The target is a protein-tyrosine-phosphatase from an unclassified member of candidate division Zixibacteria: MSDISEFKVLFVCTGNTCRSPIAEGITRKLASERKADHIKVCSAGTIASDGLPATEYAIEAARHWDVDISNHRSKPLDRELIGEADLILAMEGEHIKRITSIDGSASSRSYLLKAFPEPFKTGQEQVDDPIGGTLDQYNQTFLELDEVIRKIFPHIIKMSQSKG

The starting design is a 65-residue minibinder: LRRYIRQARMMLADTARMIGEAQREYHHSHSHHDRHAIARYIANLQKLYRLLMRKERWLLREAAQ

A model of the two together, with the target as the first chain:
Amino acid sequence: MSDISEFKVLFVCTGNTCRSPIAEGITRKLASERKADHIKVCSAGTIASDGLPATEYAIEAARHWDVDISNHRSKPLDRELIGEADLILAMEGEHIKRITSIDGSASSRSYLLKAFPEPFKTGQEQVDDPIGGTLDQYNQTFLELDEVIRKIFPHIIKMSQSKG
Amino acid sequence: LRRYIRQARMMLADTARMIGEAQREYHHSHSHHDRHAIARYIANLQKLYRLLMRKERWLLREAAQ
């Protein structure tokens, strides 16, 4: 690993078995494709059990596009993960509220994914939970995440270069 | 990149077929409850279709560079 500062991105959803593992996988693949090895990615869930795999439909939806999340294991969101992250991207406003209730200092670096880089405010667009839905809904969730992350990735890179 | 364009096109065709089937089911439904459920399913498929269209456009632009 070079001595260039690592930039740690944390994706947060509820269960850490669909939305945030998919976002993590997309971002990790994109960082690799763009040779941005200093971008480190992980994910966690506000009400996650420890050690659960991503849902089968999430794995399948991601596999259509060569994003491999088959080795993902869920992690509960905690103060250590929040403290280590340079940027926190959440799926819903409730996730942001939970993040800041654990660590108030995180408010300035926590955003709703679909509104990034706009500072969080109530009513911003969210990424809906596909849990309990059909494979089509998981495919929809994947494409929604893929589109947003691809769009915001240059800004993430710019932020990482300003970390000094 | 060509594999991803084929993937998008295959999924677009499948989604269009599913929408068409669902629309026919909606038209022939006798139940208010069933029609409401079918309409939600159609709306979800239409959203998927739009996302796939945007993905295909993006892939085609990347291929042209």

The site is mostly helical and rich in acidic side chains. One part holds the target's H64 and W65 and the loop residue D66. The other runs from D136 to R150, with hydrophobic L143 set among N139, Q140, D146 and E147. The binder's first helix lies mainly against the former part and its second helix against the latter. All structures and binding outcomes here come from computation, and none has been measured.

The first mutant swaps R to L at position 3, Y to I at position 4 and L to V at position 51. Originally, R3 forms a salt bridge with target D66, Y4 rests on target W65 and hydrogen-bonds to D66, and L51 meets target Q140 and L143. Predicted binding falls far behind that of the starting design. No reliable placement emerges, so lost polar bonds and reduced packing are only possible causes.

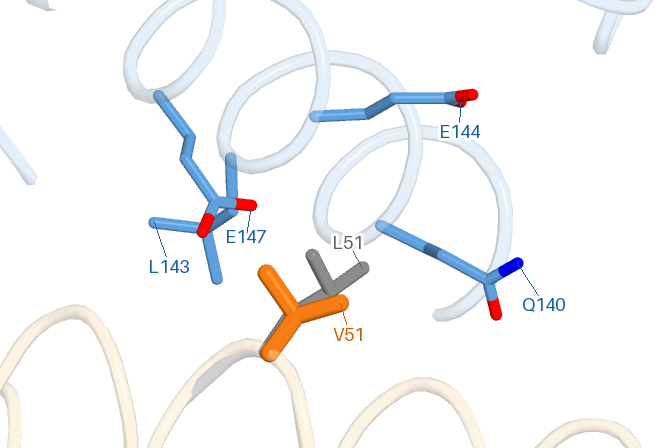
L to V at position 51 near target Q140 and L143, with the old side chain gray, the new one orange and target residues blue. The close-ups each come from a single predicted structure, whose polar contacts are dashed; some don't hold up in repeat predictions, and the text doesn't count them.

The next mutant swaps M to L at position 18 and L to F at positions 48 and 51. M18 grazes target D136, L48 sits against target D136, N139 and Q140, and L51 reaches target Q140 and L143. The computed verdict is a severely impaired binder compared with the start. Its position on the target is uncertain; two aromatic rings may fit poorly where the leucines sat.

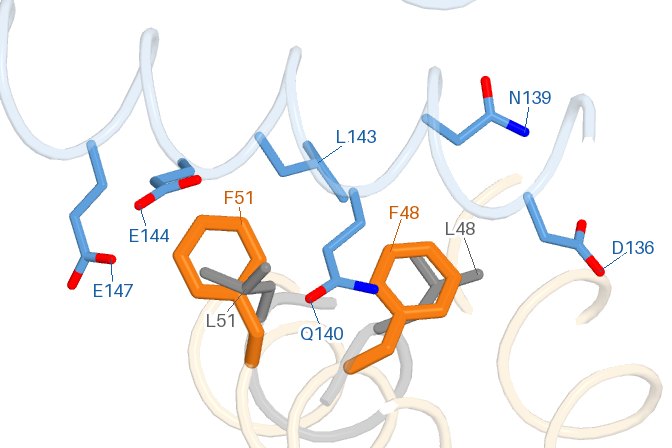
L to F at positions 48 and 51, with target D136, N139, Q140 and L143.

Y to Q at position 4 comes with K to W at position 55. Y4 contacts target W65 and D66, while K55 lies along target W65 and L143 and pairs with D146, close to the like charge of R150. Relative to the start, these swaps are predicted to disfavor complex formation strongly. The model settles on no dependable arrangement, but tryptophan cannot replace a salt bridge, which may contribute.

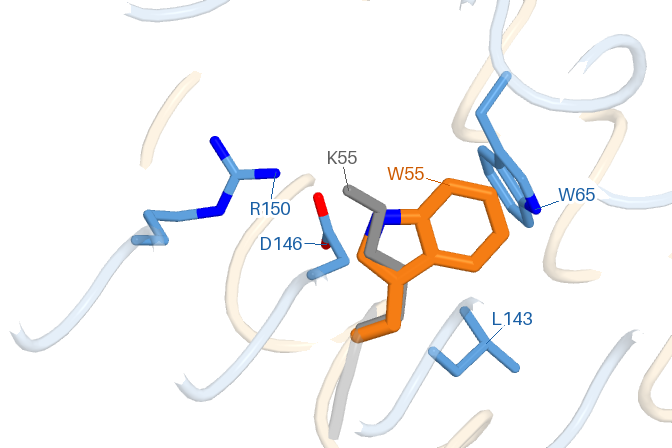
K to W at position 55, laid onto the earlier design's pose, with target W65, L143, D146 and R150.

Another mutant swaps R to E at position 3, the partner of target D66, and L to W at position 51, over target Q140 and L143. Its modelled binding trails the starting design's by a wide margin. E3 puts a negative charge beside D66. W51 spreads to target E144 and E147, while binder R54 stops packing against E147. Repulsion, crowding or both could be responsible.

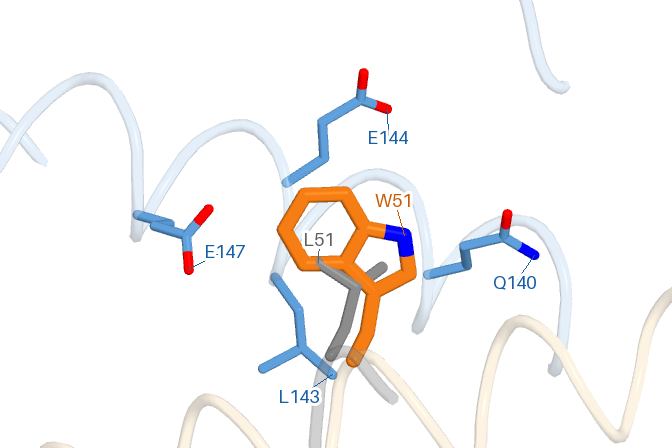
L to W at position 51, with target Q140, L143, E144 and E147.

Next come Y to L at position 4, Q to K at position 7 and W to R at position 58. Y4 and Q7 both touch target W65, Y4 also bonds to target D66, and W58 leans on target R150. The prediction is a binder about equivalent to the start, which remains the best design so far. L4 and K7 still meet W65, and binder A8 and L52 join them, while R58 only brushes target E147 and R150. The added packing may offset the lost contacts.

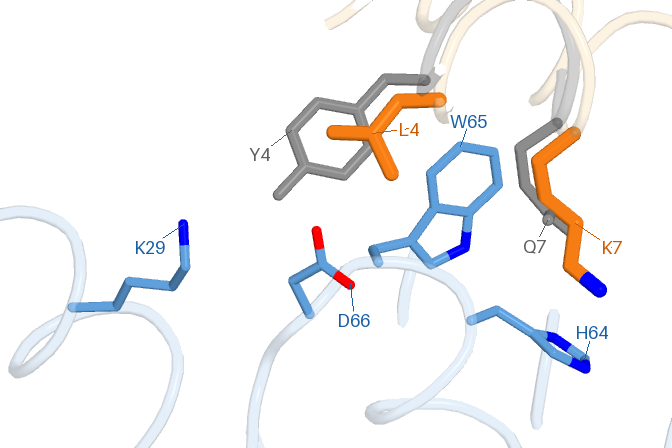
Y to L at position 4 and Q to K at position 7, with target H64, W65 and D66.

N to M at position 44 is paired with K to S at position 55. N44 lightly touches target Q137 and Q140, whereas K55 engages target W65, L143 and D146. The pair is expected to make complex formation much less favorable than at the start. The binder adopts a different pose, and neither new residue holds a lasting contact. Serine lacks both the reach and the charge of lysine, so an anchor has plausibly gone.

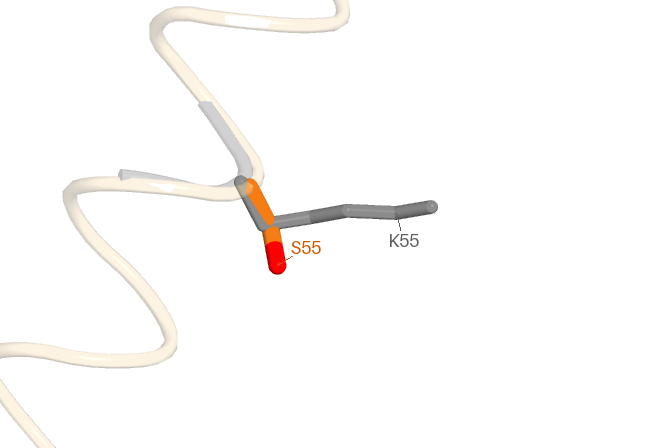
K to S at position 55, with the old binder laid onto the new pose and no target residue near enough to draw.

The following mutant swaps A to G at position 8, at the edge of target W65, and R to Q at position 54, where the arginine lies against target E147 and forms a salt bridge with it. Binding is predicted to be far weaker than the starting design's. There is no trustworthy structure to inspect. Glycine may loosen the first helix, and glutamine gives up the charge that suits E147.

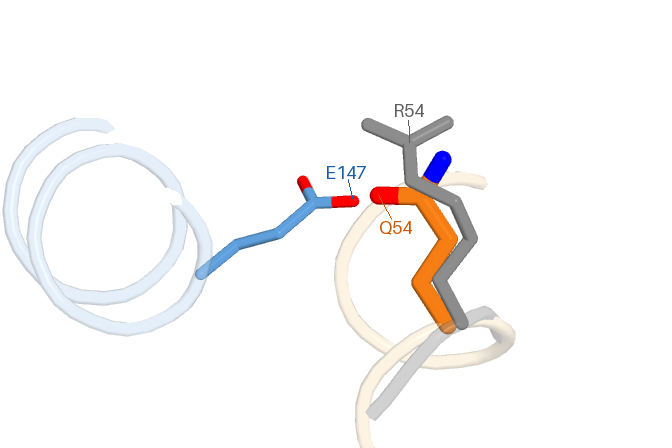
R to Q at position 54, with target E147.

Q to T at position 7 comes with A to E at position 37 and W to A at position 58. Q7 touches target W65, A37 has no regular partner, and W58 rests on target R150. The computed verdict is a binder roughly equivalent to the start, so the swaps are not kept. T7 holds the W65 contact, while E37 and A58 make no lasting contact, suggesting that the ring at 58 is dispensable.

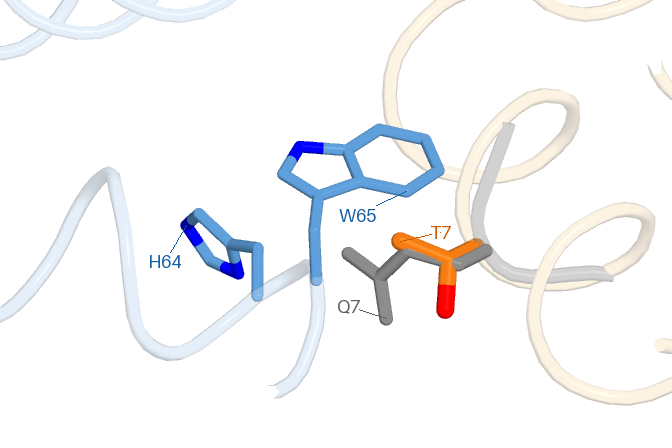
Q to T at position 7, with target H64 and W65.

Q to N at position 7, L to T at position 48 and L to W at position 51 are tried together. Q7 touches target W65, L48 covers target D136, N139 and Q140, and L51 meets target Q140 and L143. The swaps are predicted to disfavor complex formation relative to the start. N7 hydrogen-bonds to the backbone of target H64, and T48 to target D136 and Q140. W51 again extends to target E144 and E147, and binder R54 again stops packing against E147. The new bonds may not repay the lost packing.

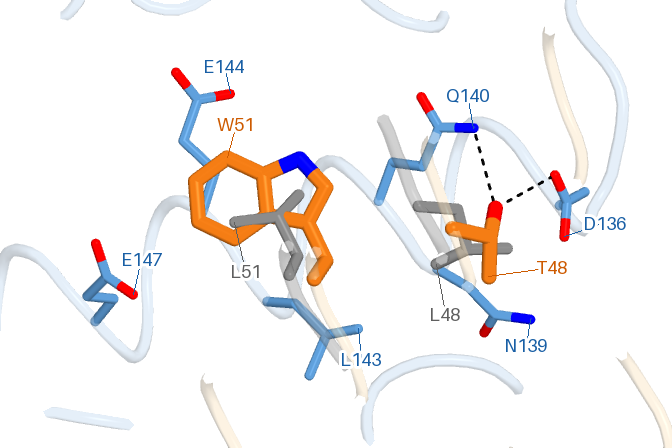
L to T at position 48 and L to W at position 51, with target D136, Q140, L143 and E147.

A further mutant swaps R to E at position 54 and K to L at position 55, replacing the salt-bridge partners of target E147 and D146, respectively. Predicted binding lags far behind that of the start, and the binder cannot be placed reliably. Removing two positive charges and adding a negative one probably suits this acidic stretch poorly.

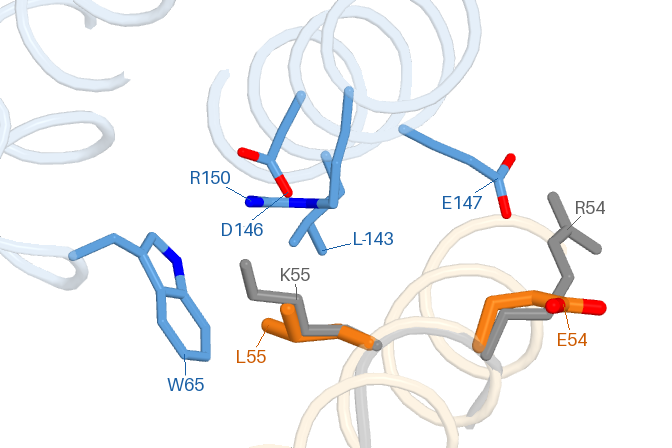
R to E at position 54 and K to L at position 55, laid onto the earlier design's pose, with target D146 and E147.

Y to K at position 4 and Q to T at position 7 change two neighbors of target W65, the first also bonded to target D66. The modelled verdict is a binder about level with the start, and the swaps are set aside. Both new residues meet W65, and K4 touches D66 but sits near the positive target K29, so its charge effects may cancel.

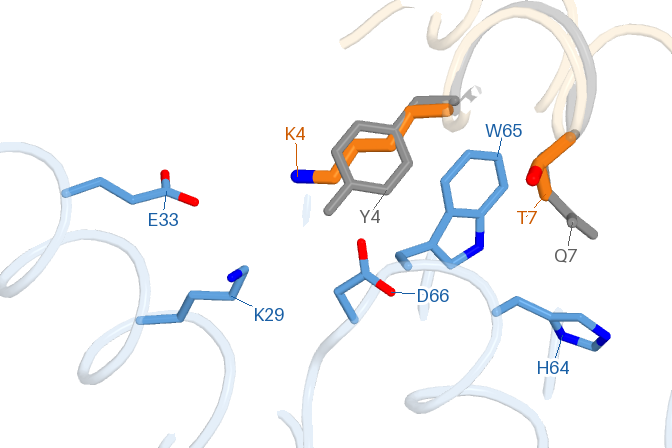
Y to K at position 4 and Q to T at position 7, with target K29, W65 and D66.

The next mutant swaps Y to F at position 4, against target W65 and D66, and M to R at position 18, where the methionine skims target D136. These swaps are predicted to favor complex formation relative to the start, and both are carried forward in the best design so far. F4 keeps the packing without the hydrogen bond, and R18 forms a salt bridge with D136. That bridge is a plausible source of the gain, though neither swap is tested alone.

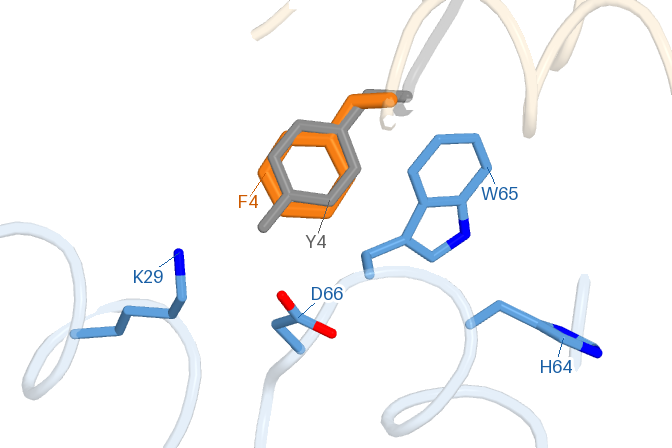
Y to F at position 4, with target H64, W65 and D66.

F to M at position 4 comes with L to N at position 45. F4 covers target W65 and D66, and L45 now only grazes target D136. Predicted binding trails that of the best design so far. M4 keeps W65 but loses D66, while N45 stays marginal. Since leucine at 4 is tolerated in an earlier combination despite also losing D66, asparagine's poor helix propensity may matter here.

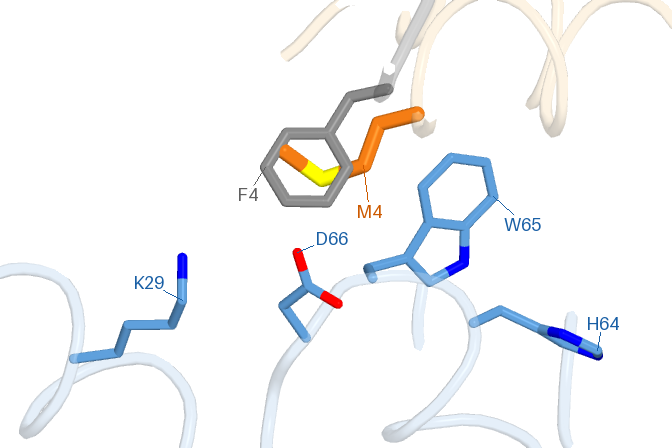
F to M at position 4, with target W65 and D66.

Another mutant swaps Q to T at position 7, R to E at position 9 and L to M at position 12. Only Q7 has a steady partner, target W65. The computed verdict is a binder about equal to the best design so far, which stands. T7 still meets W65, binder M11 loses that contact, and E9 and M12 remain outside the interface.

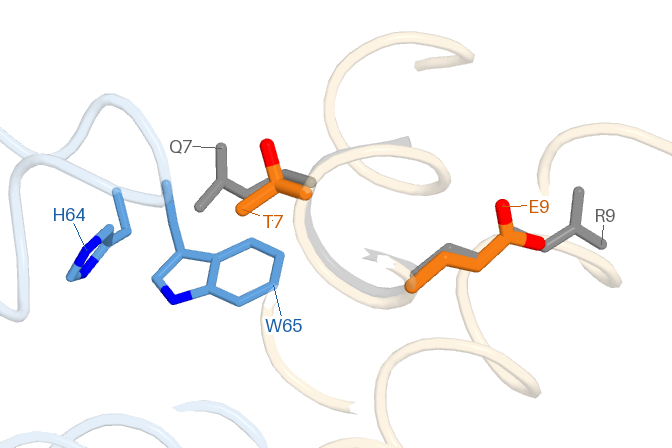
Q to T at position 7 and R to E at position 9, with target H64 and W65.

Next come L to I at position 48, L to A at position 51 and K to R at position 55. L48 covers target D136, N139 and Q140, L51 meets target Q140 and L143, and K55 lies along target W65 and L143 while pairing with D146. Against the best design so far, this set is predicted to disfavor the complex strongly and is dropped. R55 keeps the lysine's contacts, but I48 loses N139 and A51 loses Q140, which points tentatively to poorer packing.

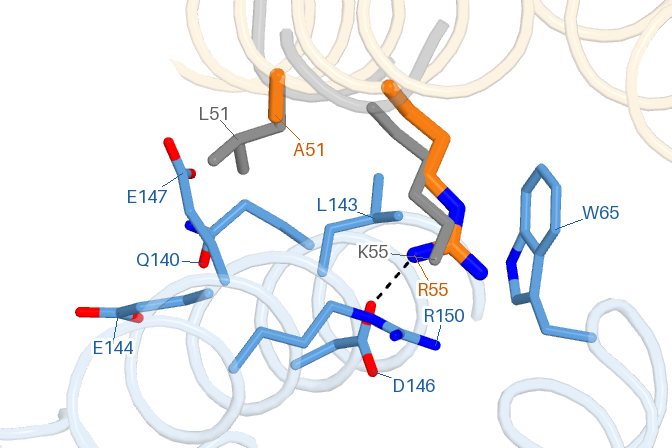
L to A at position 51 and K to R at position 55, with target W65, Q140, L143 and D146.

Q to T at position 7 is combined with M to R at position 10 and H to Q at position 28. Of the old residues, only Q7 consistently touches the target, at W65. Predicted binding surpasses that of the best design so far, and all three swaps are kept. T7 retains W65, while R10 and Q28 have no regular partner, so the contacts do not explain the gain.

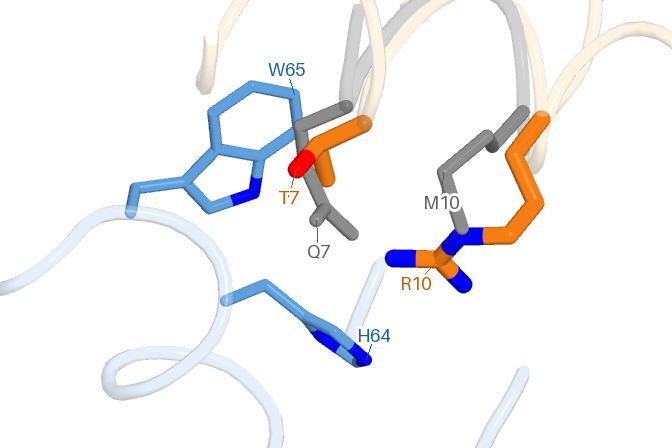
Q to T at position 7 and M to R at position 10, with target H64 and W65.

The best design overall carries F4, T7, R10, R18 and Q28, and is predicted to bind far better than the start: LRRFIRTARRMLADTARRIGEAQREYHQSHSHHDRHAIARYIANLQKLYRLLMRKERWLLREAAQ

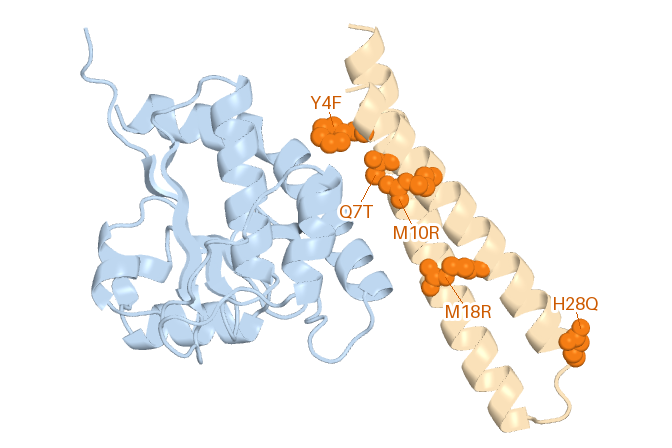
The final complex, with the target pale blue, the binder pale orange and side chains that differ from the start as orange spheres.

The predictions favor positive side chains opposite the target's acids: binder R3 at D66, R18 at D136, R54 at E147 and K55 at D146. Between them, they favor leucines at binder positions 48 and 51, covering target N139, Q140 and L143 together with binder L52. Around target W65, the favored design has F4, T7 and A8, although positions 4 and 7 tolerate several side chains, as does position 58. Every mutant that alters binder position 3, 48, 51, 54 or 55 is predicted to bind worse, though each carries more than one swap. With that caveat, the changes to avoid are removing or reversing those charges and replacing the central leucines with bulkier, smaller or beta-branched residues.